The target was the twitching motility protein PilT from Oscillatoriophycideae.

Target sequence: MLAVDTNTFVRLLTQDDEPQYDKSLQIFQKQDIFVPDTVLLETEWVLRFAYNFKPSEICQVFRNLLGLPNVHPTNATLIAQALRWHENSLDFADALHLAQSQSCSVLYTLDAKFAKR

Starting binder sequence: NRRREEFEERAREFYERNIEDQAERAEEVAERDPQAGLLIAILIFVFAFVYQRALENYDEDGEEEYERRMEALKDAIERAIEEALQ

Folding the sequences together gives this model.
Amino acid sequence: MLAVDTNTFVRLLTQDDEPQYDKSLQIFQKQDIFVPDTVLLETEWVLRFAYNFKPSEICQVFRNLLGLPNVHPTNATLIAQALRWHENSLDFADALHLAQSQSCSVLYTLDAKFAKR
Amino acid sequence: NRRREEFEERAREFYERNIEDQAERAEEVAERDPQAGLLIAILIFVFAFVYQRALENYDEDGEEEYERRMEALKDAIERAIEEALQ
């Protein structure tokens, strides 16, 4: 099982560097892949800010990528919930933090926008 | 105004010319290898998203970069399909 970094995802999804895209494609086709939560966070940020993808588009891509039988997230259920919140206007980092904190009675934050969820 | 309309027509023709072939070949791949077919479908989603952004966020100075990017995306998808059908 391979852990992949953010660049591996970005090359595959944006397809803007042919040699690195080809290598990423082979990895996703032939290897068992572990995806850290931090990689998903960074990839979402890159796609949104550097490539102008909308949250709904990023979530559609992520849901399908994480649905591949050889792609292993830390917790598919929590990530799926975070993606649903992200599609509904919650920042992805906030959505993932909330999903990971669901067993707690309250989530403390200094960010007024996040508190309004 | 005329320049934007001409760009949108070129972009639409390129997208429409390629999207049906891509979808048909992705289905062919999926019949043999569902995992590969799903991966190619993800790449086709990106192709469609880039096209949609060009229509929504027209940038006169970005026309050439957009066209180069769409050509690169088309070529990348075709390579993925060819590898999957080997």

Nothing was measured at the bench, and every structure and effect on binding is a model's prediction.

## Mutant 1

On binder helix 2, leucine 38 to phenylalanine, phenylalanine 45 to lysine and glutamate 56 to aspartate together made predicted binding worse. In the starting design, these residues had respectively touched target Leu68, touched target Gln60 and formed a salt bridge with target Lys54. The mutant could not be placed reliably, so the effects of added bulk, a new charge and a shorter acid remained unresolved. The starting design stayed as the parent sequence.

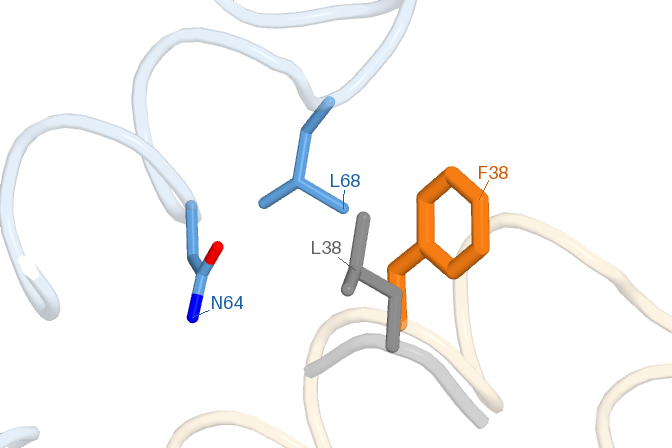
Leucine 38 to phenylalanine near target Asn64 and Leu68, with the old side chain gray, the new one orange and target residues blue. The close-ups each come from a single predicted structure, whose polar contacts are dashed; the text goes by what most predictions agree on, which may be fewer bonds.

## Mutant 2

For isoleucine 42 to methionine on helix 2, with arginine 69 to leucine and arginine 79 to asparagine on helix 3, the predicted change in binding was a large decrease. Binder Ile42 had rested against target Asn64 and Leu65. Binder Arg69 had hydrogen-bonded to the backbone of target Thr14, while binder Arg79 paired with target Glu18 and Asp22. No dependable complex emerged. Leucine's side chain cannot donate a hydrogen bond and asparagine has no charge, so lost polar contacts may have contributed.

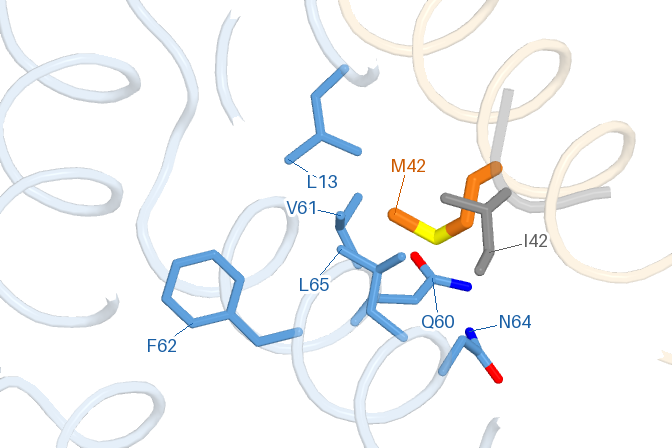
Isoleucine 42 to methionine, overlaid on the parent's pose, near target Val61, Asn64 and Leu65.

## Mutant 3

Alanine 76 to threonine, on helix 3, was flagged as a large predicted loss of affinity. Binder Ala76 had sat against target Gln15 and Tyr21, with its backbone hydrogen-bonded to the tyrosine. A branched side chain may have fitted poorly among this parent's neighbouring residues, but the mutant's placement was too uncertain to tell.

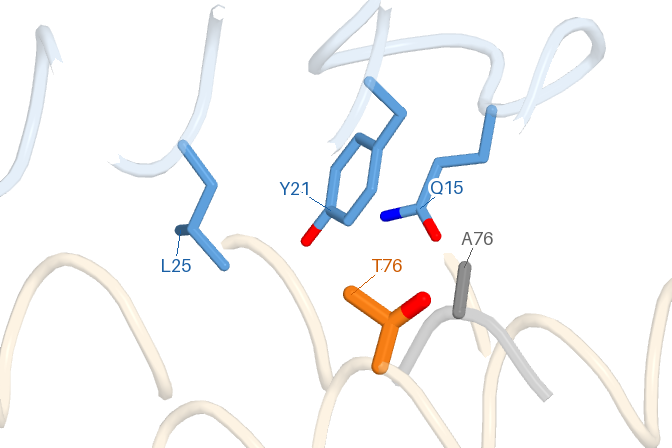
Alanine 76 to threonine beside target Gln15, Tyr21 and Leu25.

## Mutant 4

When it came to arginine 69 to tyrosine, modelled binding got far worse. The binder's arginine had reached from helix 3 to the backbone of target Thr14 and leaned on target Tyr51. The mutant found no convincing position on the target. A rigid, neutral ring was probably a poor substitute for a flexible, charged hydrogen-bond donor.

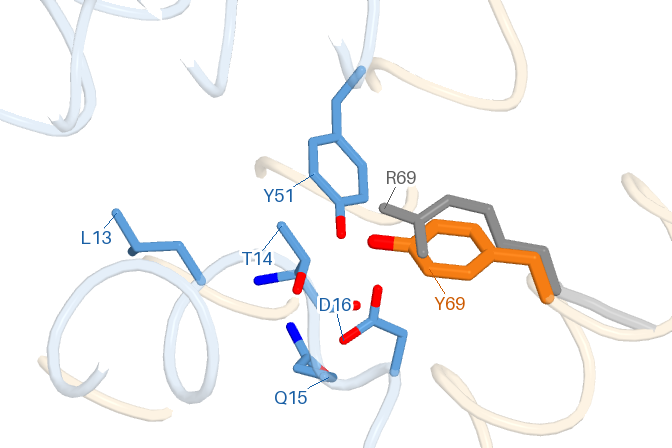
Arginine 69 to tyrosine, superimposed on the parent's pose, near target Thr14, Asp16 and Tyr51.

## Mutant 5

The computed effect of glutamate 56 to lysine, on helix 2, was a decrease in binding. Binder Glu56 had formed a salt bridge with target Lys54. Reversing the charge likely turned that attraction into repulsion, although there was no trustworthy structure to confirm it.

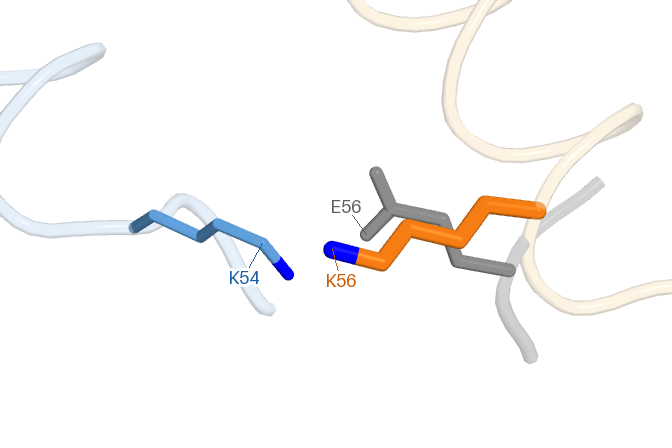
Glutamate 56 to lysine beside target Lys54.

## Mutant 6

Leucine 39 to alanine, glutamate 56 to glycine and alanine 76 to methionine together drew a flag for a large predicted affinity loss. Binder Leu39 had contacted target Leu25 and Phe28, a hydrophobic patch that alanine would struggle to reach. Glycine removed the acid facing target Lys54 and may have loosened helix 2, while methionine added bulk where alanine had met target Gln15 and Tyr21. The complex was poorly defined, and no single cause could be assigned.

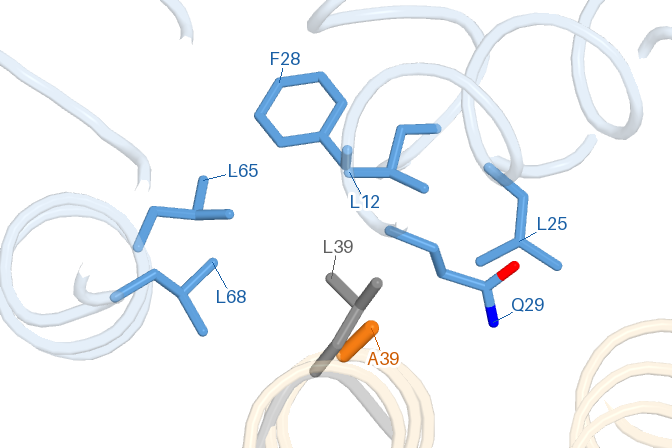
Leucine 39 to alanine, overlaid on the parent's pose, near target Leu25 and Phe28.

## Mutant 7

With arginine 79 to lysine, on helix 3, predicted binding got far worse. Binder Arg79 had lain against target Tyr21 and formed salt bridges with target Glu18 and Asp22. Lysine kept the charge, yet gave no reliable binding position. This parent may have depended on arginine's broader head group to span both acids.

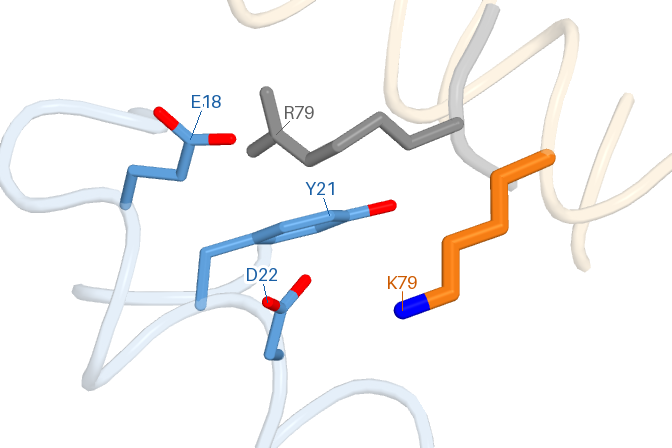
Arginine 79 to lysine with target Glu18, Tyr21 and Asp22.

## Mutant 8

For valine 46 to leucine, on helix 2, the expected change in binding was a large decrease. Binder Val46 had nestled against target Leu13 and Phe53. Leucine is also hydrophobic but reaches farther, so the loss suggested a tight site, though the mutant could not be docked with confidence. The parent sequence was still the starting design.

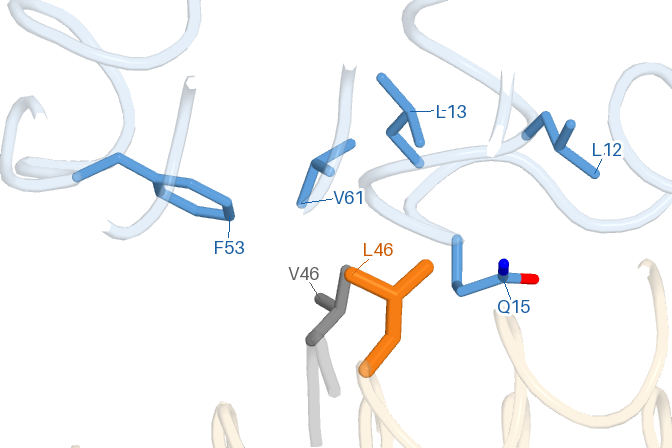
Valine 46 to leucine among target Leu13, Phe53 and Val61.

## Mutant 9

Phenylalanine 49 to isoleucine, glutamine 52 to arginine and arginine 53 to asparagine, all on helix 2, were flagged as a large predicted gain in affinity. Binder Phe49 had contacted target Glu57, Gln60 and Val61. The smaller Ile49 met target Phe53 and Glu57, and binder Phe45 picked up target Glu57 and Val61.

Binder Gln52 had only grazed target Glu57, whereas Arg52 formed a salt bridge with it and hydrogen-bonded to the backbone of target Asn52, despite the like charge of target Lys54 nearby. That salt bridge had belonged to binder Arg53, whose replacement only brushed target Tyr51 and Asn52. Some contacts were lost, including that of binder Val46 with target Phe53.

Moving the arginine by one position may have improved its reach, but the credit could not be divided among the mutations. All three entered the parent sequence.

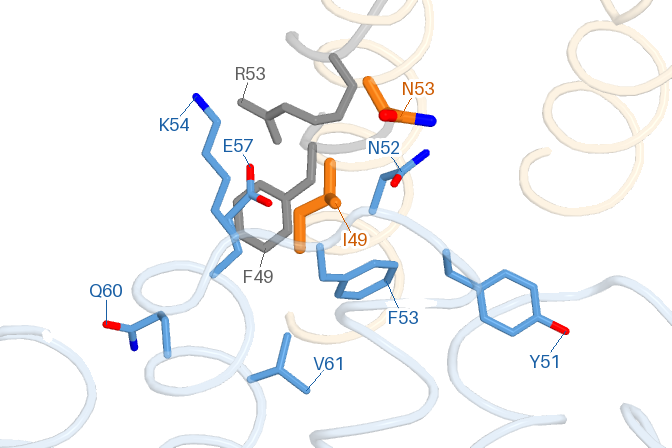
Phenylalanine 49 to isoleucine and arginine 53 to asparagine near target Asn52, Phe53, Lys54 and Glu57.

## Mutant 10

When it came to arginine 52 to lysine, computed binding got far worse. Binder Lys52 lost both the salt bridge to target Glu57 and the hydrogen bond to target Asn52, yet stayed close to target Lys54. Arginine's forked head could apparently serve two partners at once, while lysine kept only the repulsion. A new hydrogen bond from binder Asn53 to the backbone of target Asn52 did not compensate.

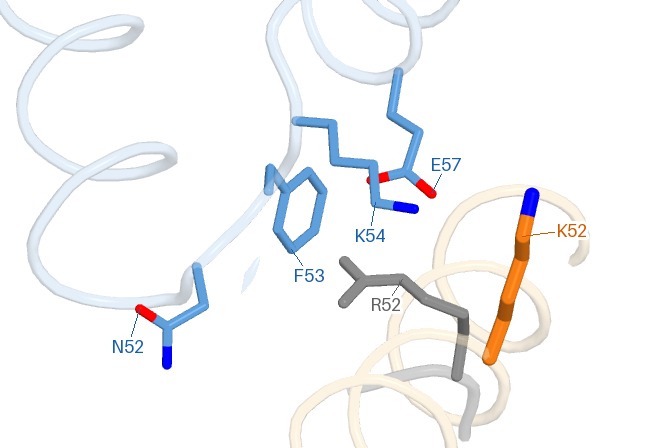
Arginine 52 to lysine with target Asn52, Lys54 and Glu57.

## Mutant 11

For alanine 23 to serine, isoleucine 49 to phenylalanine and asparagine 53 to glutamine, the modelled change in binding was a large decrease. Binder Ala23, on helix 1, had made no lasting target contact, and binder Asn53 very little. Binder Ile49 had touched target Phe53 and Glu57, so restoring the ring may have crowded that region. Without a settled complex or separate mutants, this remained a guess.

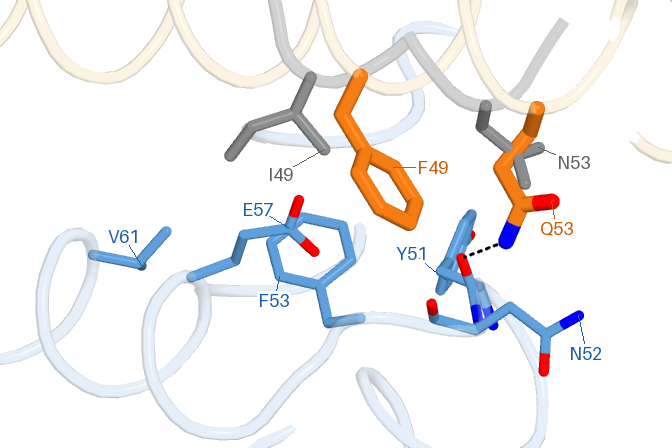
Isoleucine 49 to phenylalanine and asparagine 53 to glutamine near target Asn52, Phe53 and Glu57.

## Mutant 12

Glutamine 35 to arginine, alanine 72 to isoleucine and arginine 79 to valine raised a flag for a large predicted affinity loss. The binder sat differently on the target. On helix 2, Gln35 had contacted target Pro69 and hydrogen-bonded to target Asn70, but Arg35 lay against target Asn52 and Phe53 and paired with target Glu57. On helix 3, position 72 lost target Gln15 and position 79 lost its salt bridge to target Asp22. Removing several polar anchors together may have allowed the shift.

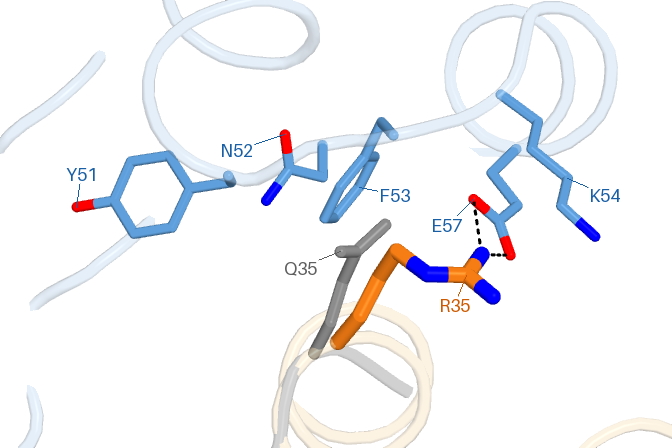
Glutamine 35 to arginine, with the old binder overlaid on the new pose, near target Asn52, Phe53 and Glu57.

## Mutant 13

With phenylalanine 45 to tyrosine, on helix 2, predicted binding got better. Both rings touched target Glu57, Gln60 and Val61, and no hydrogen bond appeared for the hydroxyl, so the local contacts did not explain the gain. Elsewhere, binder Val46 regained target Phe53, and binder Arg69 and Ala76 settled against target Thr14 and Gln15, perhaps reflecting a closer overall fit. Tyr45 joined the parent sequence.

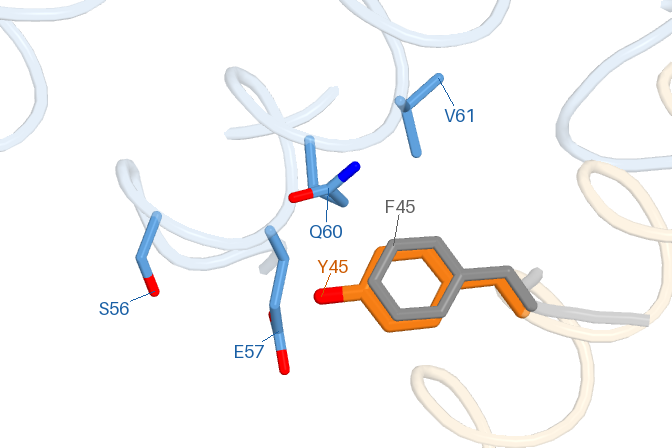
Phenylalanine 45 to tyrosine beside target Glu57, Gln60 and Val61.

## Mutant 14

For leucine 73 to phenylalanine, alanine 76 to threonine and arginine 79 to lysine, all on helix 3, the predicted change in binding was an increase. Binder Phe73 covered target Thr14 and Gln15, where leucine had reached only the glutamine. Binder Thr76 gave up alanine's contacts with target Tyr21 but hydrogen-bonded to target Gln15. Binder Lys79 kept the salt bridge to target Asp22 and lost target Glu18.

Thr76 and Lys79 had each fared far worse alone in the starting design. The neighbouring Phe73, the earlier helix 2 mutations or their own pairing may have seated the helix so as to accommodate them. All three mutations passed into the parent sequence.

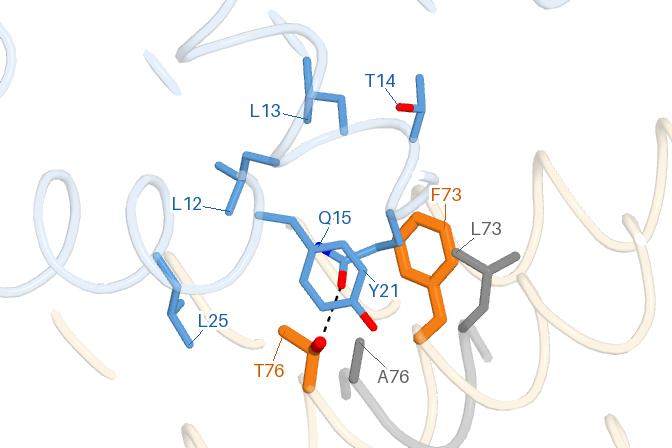
Alanine 76 to threonine and leucine 73 to phenylalanine near target Thr14, Gln15 and Tyr21.

## Mutant 15

Glutamine 35 to methionine, isoleucine 49 to glutamate and arginine 69 to lysine were flagged for a large expected loss of affinity. No credible arrangement with the target emerged. Methionine was unlikely to preserve the hydrogen bond from binder Gln35 to target Asn70, and glutamate put an acid where binder Ile49 had faced target Phe53 and the acidic Glu57. Lysine kept the charge near target Thr14 and Asp16, but its contribution was not isolated.

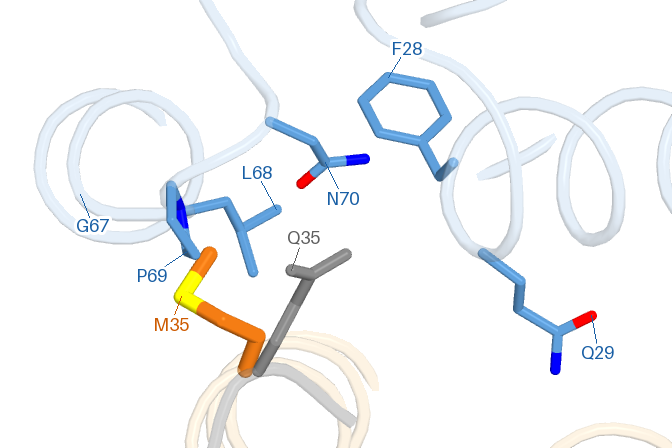
Glutamine 35 to methionine, superimposed on the parent's pose, near target Pro69 and Asn70.

## Mutant 16

When it came to leucine 38 to alanine, arginine 52 to proline and arginine 69 to lysine, modelled binding got far worse. Binder Ala38 scarcely reached target Leu68. Binder Pro52 kept none of the arginine's contacts with target Asn52, Lys54 and Glu57, and nearby binder Ile49 lost target Phe53 and Glu57, possibly because proline distorted helix 2. Binder Lys69 retained the hydrogen bond to target Thr14 and gained a salt bridge to target Asp16, making the helix 2 mutations the likelier causes. The parent sequence was kept.

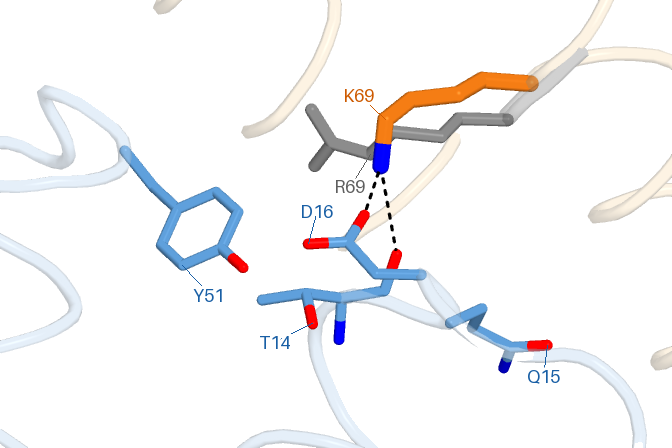
Arginine 69 to lysine with target Thr14, Gln15, Asp16 and Tyr51.

## Best design

Mutant 14 was the best overall, with a confidently modelled interface and far better predicted binding than the starting design. It carried Tyr45, Ile49, Arg52, Asn53, Phe73, Thr76 and Lys79.

Final sequence: NRRREEFEERAREFYERNIEDQAERAEEVAERDPQAGLLIAILIYVFAIVYRNALENYDEDGEEEYERRMEAFKDTIEKAIEEALQ

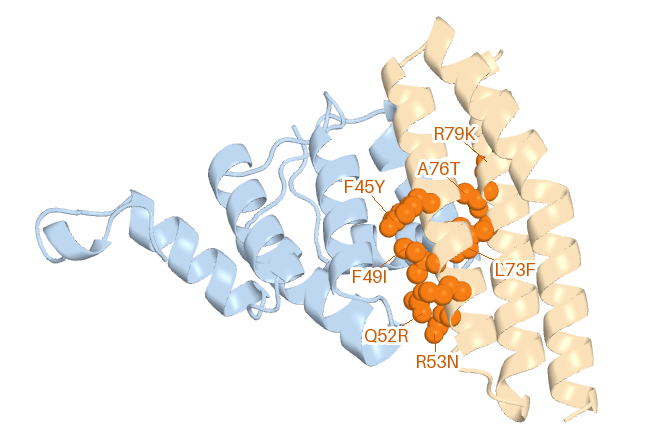
The whole final complex, with the target pale blue, the binder pale orange and side chains that differ from the start as orange spheres.

## What the predictions favored

Along binder helix 2, the predictions favored a hydrophobic stripe. Leu38, Leu39 and Ile42 covered the patch around target Phe28, Leu65 and Leu68, and binder Leu43 met target Leu12. Compact, branched side chains at binder positions 46 and 49 suited the surface around target Phe53, while tyrosine was preferred to phenylalanine at position 45, against target Gln60 and Val61.

Polar contacts flanked this stripe. At one end, binder Gln35 hydrogen-bonded to target Asn70. At the other, the predictions favored arginine at position 52, for target Glu57 and the Asn52 backbone, and glutamate at position 56, for target Lys54. On helix 3, they favored a long hydrogen-bond donor at position 69 for the backbone of target Thr14, and a positive charge at position 79 for target Asp22. Binder Phe73 and Thr76, both against target Gln15, were favored as a set with Lys79.

The single mutants argued against binder Leu46, Lys52, Lys56 and Tyr69, and against adding Thr76 or Lys79 alone to the starting design. The combined mutants suggested, less firmly, avoiding proline in helix 2, an acid at position 49 and shortened side chains at positions 38 and 39.